Fitting a nanobody to ribosomal protein uS17

A valine, the last of three in a row, lies on a strand of the small ribosomal subunit protein uS17 from the Parcubacteria group, with other small hydrophobic residues nearby and arginines and a lysine around them. This surface was the target for a 113-residue nanobody, altered one residue per round and compared each time with the incumbent, the best design so far. Nothing was measured: the structures, and the effect of every change, came from computational prediction.

Target sequence: MNSENGKVKYHRQLRGVVVSDKMQKTIVVAVSSYKKHSKYQKYFKLTKRFKVHDPDGKYHVGDRVIIKESRPLSKEKRWVVVGSSGSENK

Starting nanobody: QVQLVESGGGLVQPGRSLRLSCAASGYTISDDYVAWYRQAPGKQRELVASILDEEYIHYADSVKGRFTISRDNGKNTVYLQMNSLKPEDTAVYYCNVDFGDYWGQGTQVTVSS

This is the structural model for those sequences.
Amino acid sequence: MNSENGKVKYHRQLRGVVVSDKMQKTIVVAVSSYKKHSKYQKYFKLTKRFKVHDPDGKYHVGDRVIIKESRPLSKEKRWVVVGSSGSENK
Amino acid sequence: QVQLVESGGGLVQPGRSLRLSCAASGYTISDDYVAWYRQAPGKQRELVASILDEEYIHYADSVKGRFTISRDNGKNTVYLQMNSLKPEDTAVYYCNVDFGDYWGQGTQVTVSS
Repeated sequence: MNSENGKVKYHRQLRGVVVSDKMQKTIVVAVSSYKKHSKYQKYFKLTKRFKVHDPDGKYHVGDRVIIKESRPLSKEKRWVVVGSSGSENK
Repeated sequence: QVQLVESGGGLVQPGRSLRLSCAASGYTISDDYVAWYRQAPGKQRELVASILDEEYIHYADSVKGRFTISRDNGKNTVYLQMNSLKPEDTAVYYCNVDFGDYWGQGTQVTVSS
């Protein structure tokens, strides 16, 4: 039976690349979006950096990952890694 | 149309240097995550170096102190300076960008006496 409490936060998922794995149980993931602006055929990049919970220490710099919004684990950490984006999900 | 063109590979003696280039067209590489990977015959492709910006530069342990990744925004190009080359550095080197997960065709580096 699916439980429904009337208010369920949407769990946004973002795709990014790990740019730091130096902290214990925490990676930094760069998430970029690309917009095509104006009359020119030109892409502009907007990159945000997230501190992401990696409890098993599985992910390393260069890995493409999917991160999910979660309840705050600390004042700066509201995201958790859910898997690699470069492999089949399942 | 995004294209990545790698160059600068070759055959060199141990202890010598090469500079690899990854030149981009169809977008501006200067603000993108760029990584150099290498693959030797019979081995898995491995990350060598990567750069997002001055704060996030990474090197594999096997190349730290010998290789330097850098960016020339004026030329829309990322470089890999490879010093003190060893036979173990022999591989095809690929650049890869986060935008669209594009890869170059690779450039061969052979370090042999």

Numbering runs sequentially along each chain, without an antibody scheme. The changed residue always belongs to the nanobody.

Round 1 changed Tyr33 to Glu in CDR1, where the ring had rested on the target's Val17 and Val19. Computed binding went down sharply. The variant had no reliable pose, probably because a short, charged side chain makes a poor cover for valines.

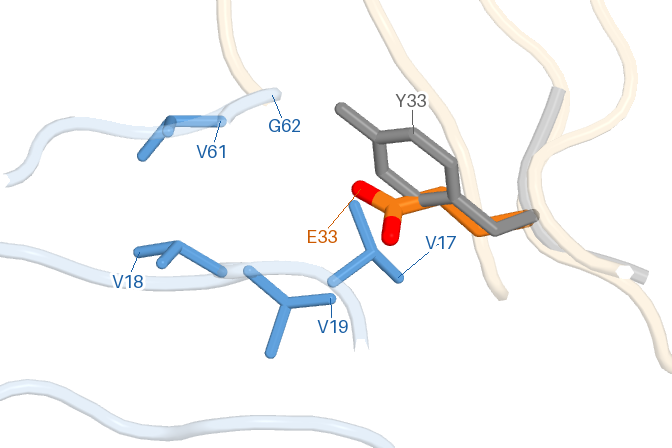
Tyr33 to Glu laid onto the earlier pose near Val17 and Val19, with the old side chain gray, the new one orange and target residues blue. Here and below, any dashes link polar atoms that lie close in one sampled model; only those that persist from model to model count as bonds in the text.

Round 2 changed Asp53 to Glu, lengthening a CDR2 residue that formed a salt bridge with the target's Arg49. The modelled interface deteriorated badly. No dependable pose emerged even though the charge was conserved, which suggests that length matters here.

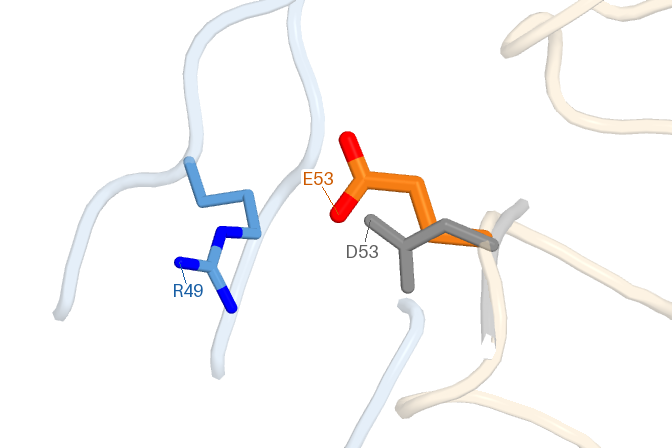
Asp53 to Glu beside the target's Arg49.

In round 3, Leu52 to Trp replaced a CDR2 side chain lying against the target's Val19. This was computed to be strongly unfavorable. The nanobody's placement became uncertain, perhaps because the indole was too bulky for the spot.

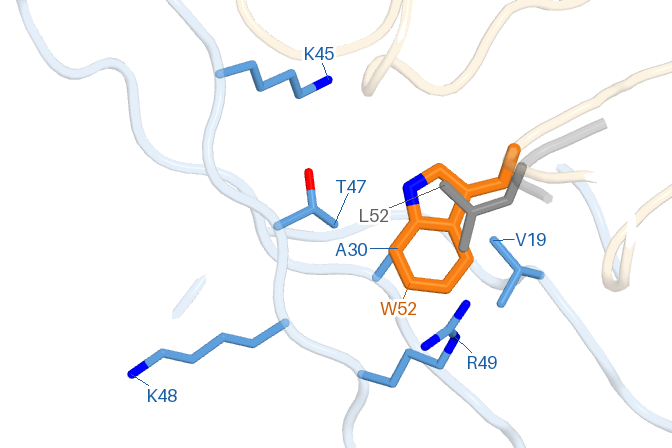
Leu52 to Trp among the target's Val19, Ala30, Thr47 and Arg49.

Round 4 returned to the ring over the target's Val17 and Val19 with Tyr33 to Trp. Computed binding went up, and the variant became the incumbent. Tryptophan kept both valines and also reached the target's Gly62, while the nanobody's Leu52 gained contact with Arg49 and its Asp98 with Val17. Glycine has no side chain, so it plausibly leaves room for a broader ring to lie flat.

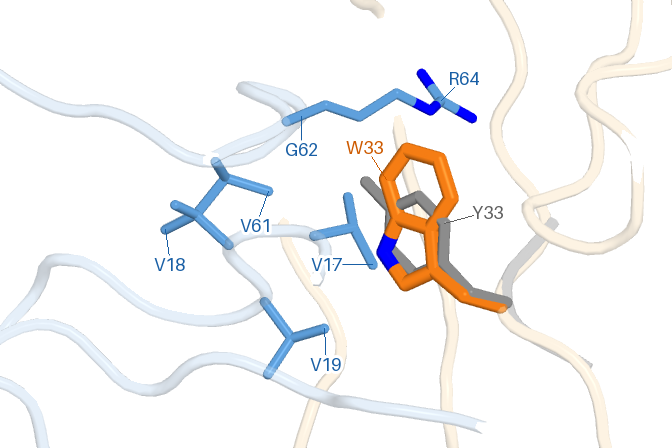
Tyr33 to Trp with the target's Val17, Val19 and Gly62.

Round 5 tried Asp32 to Tyr in CDR1, where the aspartate had a salt bridge to the target's Lys45. The modelled interface deteriorated. Tyrosine still leaned on the lysine, but a backbone hydrogen bond from the nanobody's Val97 to the target's Arg64 disappeared. Packing alone seemed a poor substitute for charge pairing.

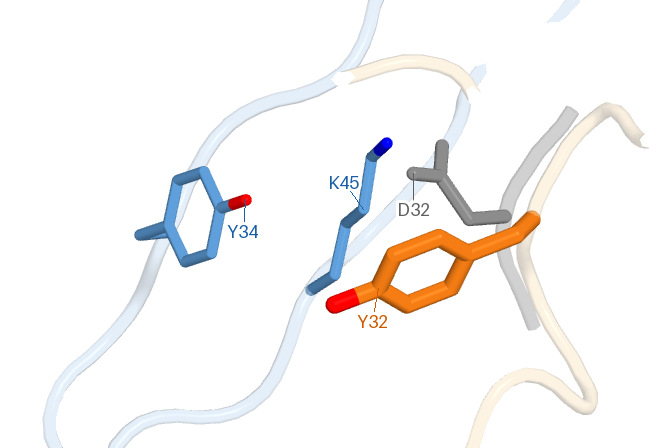
Asp32 to Tyr near the target's Tyr34 and Lys45.

Round 6 repeated Asp53 to Glu, now with Trp33 in place and the aspartate still paired with the target's Arg49. Computed binding went down. Glutamate kept the salt bridge, and the nanobody's Glu55 formed one with the same arginine, so the contacts do not explain the drop.

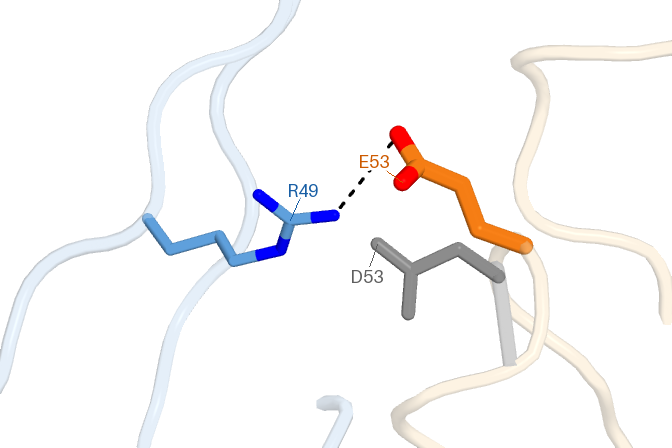
Asp53 to Glu in the Trp33 design, with the target's Arg49.

Round 7 moved to CDR3 with Asn96 to Lys, replacing a residue hydrogen-bonded to the target's Arg64. The change was computed to be highly unfavorable and left no trustworthy pose. Lysine cannot accept that hydrogen bond, and its positive charge would be expected to repel the arginine.

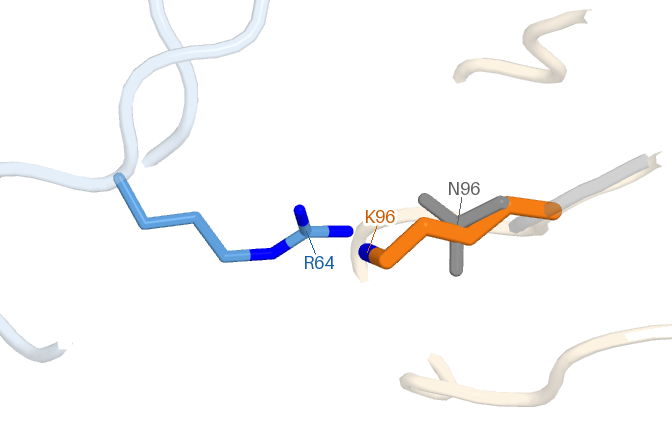
Asn96 to Lys laid onto the earlier pose beside the target's Arg64.

In round 8, Tyr56 to Arg replaced a CDR2 ring spanning the target's Val19, Ser20, Val28 and Arg49. Computed binding fell steeply, with no convincing placement for the nanobody. Losing a flat hydrophobic face and putting a positive charge near Arg49 may both have contributed.

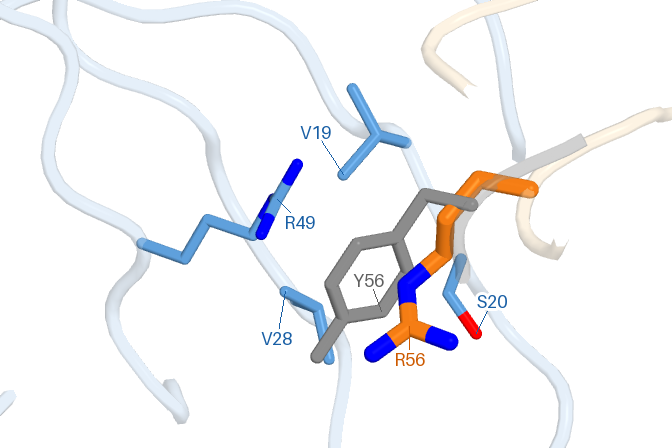
Tyr56 to Arg with the target's Val19, Ser20, Val28 and Arg49.

Round 9 changed Trp33 to Leu at the position covering the target's Val17, Val19 and Gly62. The modelled interface deteriorated severely, and no reliable pose remained. Taken with the glutamate and tyrosine results, this suggests that hydrophobicity is not enough and the patch needs a broad aromatic surface.

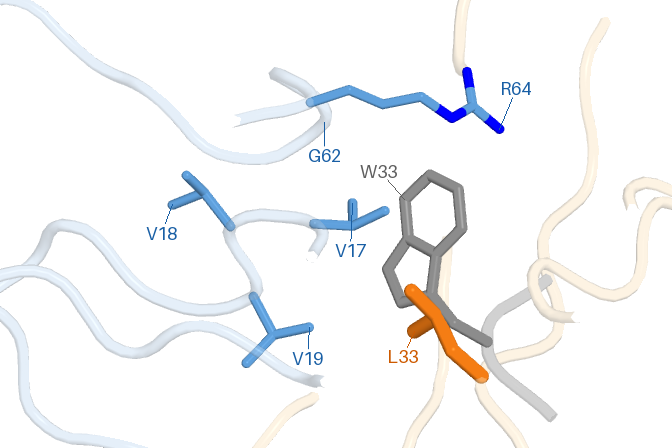
Trp33 to Leu near the target's Val17, Val19 and Gly62.

Round 10 changed Thr28 to Asp, at a CDR1 position with no consistent target contact. This was computed to be favorable, and the design carrying Trp33 and Asp28 took over as incumbent. The backbone of Asp28 hydrogen-bonded to the target's Lys45, as did the neighboring Tyr27. Farther away, the nanobody's Tyr37 gained a hydrogen bond to Arg64 and its Asp98 a salt bridge to Arg15, while its Val97 and Asp101 lost their bonds to Arg64. The new side chain made no direct contact, so it may have acted by shaping the loop or adding negative charge near a basic surface.

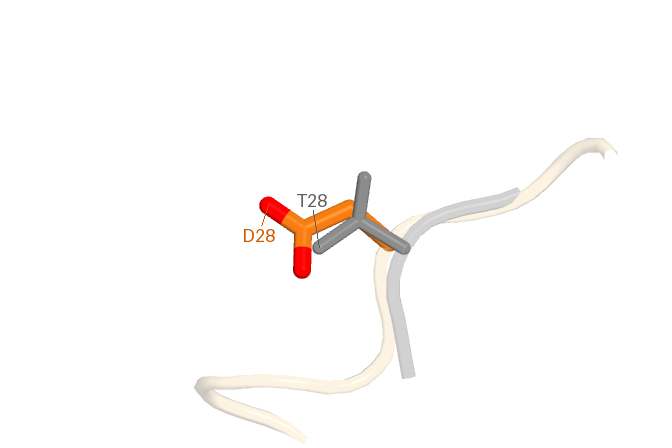
Thr28 to Asp, with no target residue close enough to be drawn.

Round 11 tested Asn96 to Val, again replacing a hydrogen-bond partner of the target's Arg64. Computed binding dropped a long way. Valine made no lasting contact, and the bonds from the nanobody's Asp28, Tyr37 and Asp98 to Lys45, Arg64 and Arg15, respectively, were lost. New contacts formed elsewhere, at the target's Thr47 and Val17, without making up the difference. Like lysine, valine has no side-chain acceptor, which points to the asparagine's oxygen as the useful feature.

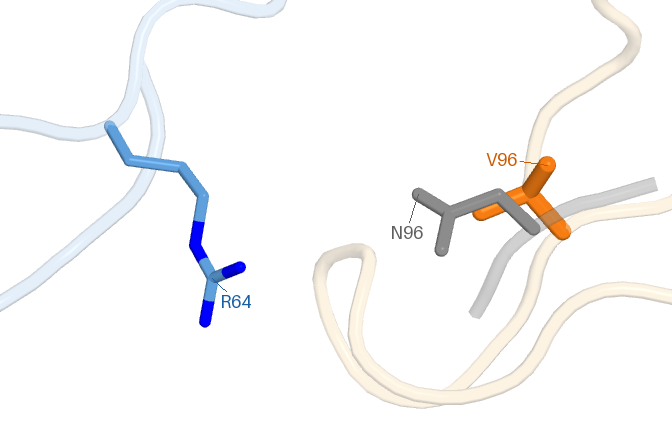
Asn96 to Val beside the target's Arg64.

Round 12 changed Tyr56 to Ser, removing the ring from the target's Val19, Ser20 and Val28. The modelled interface deteriorated. Serine hydrogen-bonded to the target's Arg49, but the ring's packing was gone and the nanobody's Leu52 came away from Val19. The polar contact apparently could not replace that hydrophobic cover.

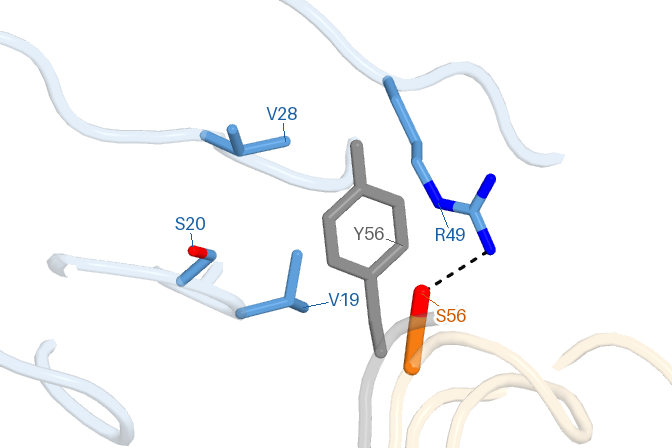
Tyr56 to Ser with the target's Val19, Ser20, Val28 and Arg49.

Round 13 revisited Leu52 to Trp, with the leucine now touching the target's Val19 and Arg49. It was computed to be very unfavorable. The indole kept those contacts and added the target's Ala30 and Thr47, but in CDR1, Asp31 lost its backbone hydrogen bond to Thr47 and Asp32 stopped packing against Lys45. The larger side chain may have made its contacts by crowding the neighboring loop.

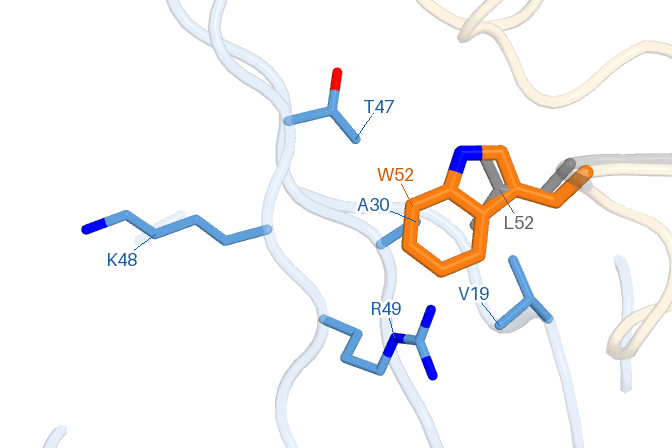
Leu52 to Trp in the Trp33 and Asp28 design, near the target's Val19, Ala30, Thr47 and Arg49.

In round 14, His58 to Tyr exchanged a CDR2 ring that lay against the target's Val61. Computed binding was essentially unchanged, and the incumbent stayed. Tyrosine made the same contact, and the nanobody's Asp31 gained a hydrogen bond to the backbone of the target's Thr47. Either ring seemed adequate for this valine.

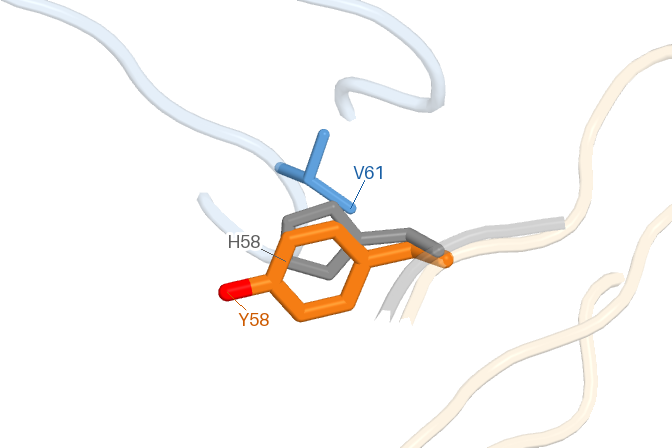
His58 to Tyr beside the target's Val61.

Round 15 changed Asp28 to Gln, at the residue whose backbone bonded to the target's Lys45. Computed binding went down. Glutamine had no stable contact, and the bonds that Tyr27, Tyr37 and Asp98 of the nanobody had gained in round 10 vanished, while Asp101 returned to the target's Arg64. With both threonine and glutamine trailing it, aspartate's charge or particular shape seemed to support that arrangement.

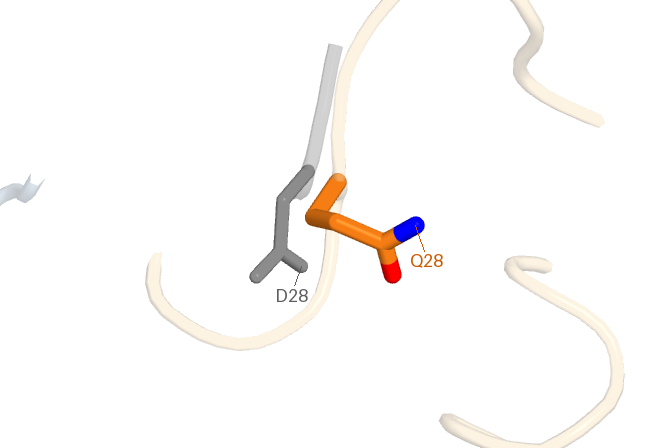
Asp28 to Gln, with no target residue near enough to be drawn.

Round 16 made the change Tyr56 to Phe, taking the hydroxyl off the ring over the target's Val19, Ser20 and Val28. The modelled interface held about level, so the incumbent remained. Phenylalanine kept that packing and touched the target's Arg49 too. Set beside serine and arginine, it suggests that the ring matters and the hydroxyl is dispensable.

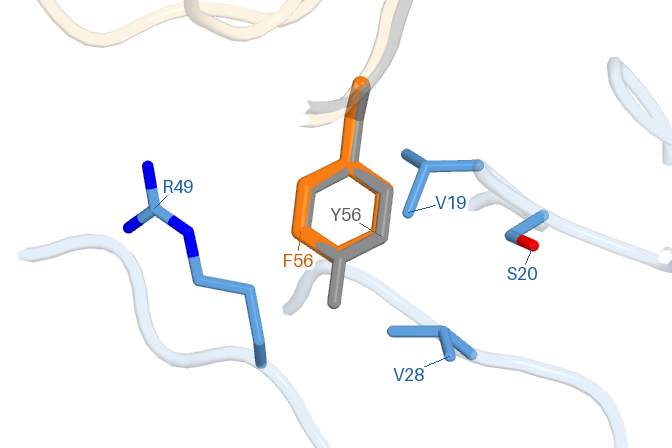
Tyr56 to Phe with the target's Val19, Ser20, Val28 and Arg49.

Round 17 tried Leu52 to Phe in place of the leucine against the target's Val19 and Arg49. This was computed to be unfavorable. The ring kept Val19 and reached the target's Ala30 and Thr47 but left Arg49, and the nanobody's Tyr27 lost its hydrogen bond to Lys45. As with tryptophan, extra bulk appeared to disturb CDR1, though the predicted cost was smaller.

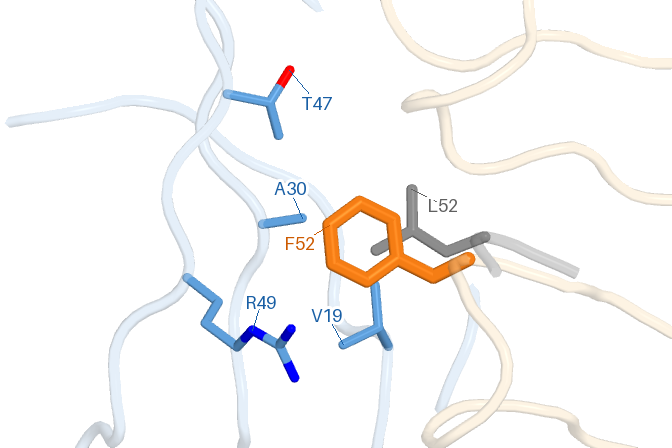
Leu52 to Phe among the target's Val19, Ala30, Thr47 and Arg49.

The best design overall was the incumbent from round 10, carrying Tyr33 to Trp and Thr28 to Asp. Its computed binding was far above that of the starting nanobody, although the interface was predicted with only moderate confidence.

Final nanobody: QVQLVESGGGLVQPGRSLRLSCAASGYDISDDWVAWYRQAPGKQRELVASILDEEYIHYADSVKGRFTISRDNGKNTVYLQMNSLKPEDTAVYYCNVDFGDYWGQGTQVTVSS

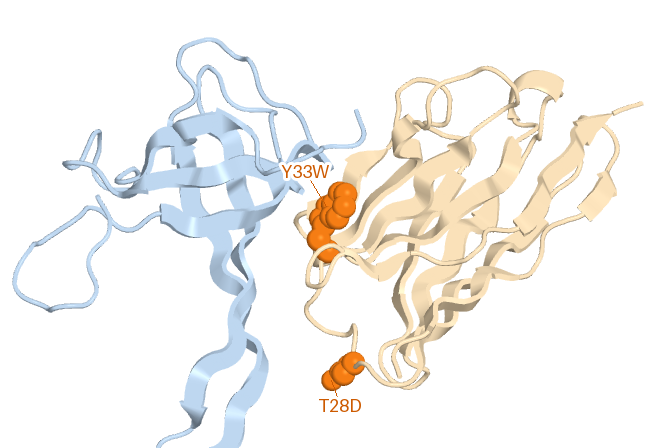
The final complex, with the target pale blue, the nanobody pale orange and the side chains that differ from the start as orange spheres.

For the hydrophobic patch around the target's Val17, Val19 and Val28, the predictions favor a close-fitting cover: tryptophan at nanobody position 33, tyrosine or phenylalanine at 56, and the smaller leucine at 52. Histidine and tyrosine served equally at 58, against the target's Val61. The nanobody's Phe99 also packed along the target's Ser32 to Tyr34 and Lys45, but was never varied.

For the basic rim, they favor short acids and hydrogen-bond acceptors: the nanobody's Asp32 facing Lys45, Asp53 facing Arg49 and Asn96 facing Arg64, with Asp28 apparently helping indirectly. They disfavor losing the rings at 33 or 56, putting a ring at 32 or 52, lengthening the acid at 53, removing the acceptor at 96, and bringing positive charge close to the target's arginines.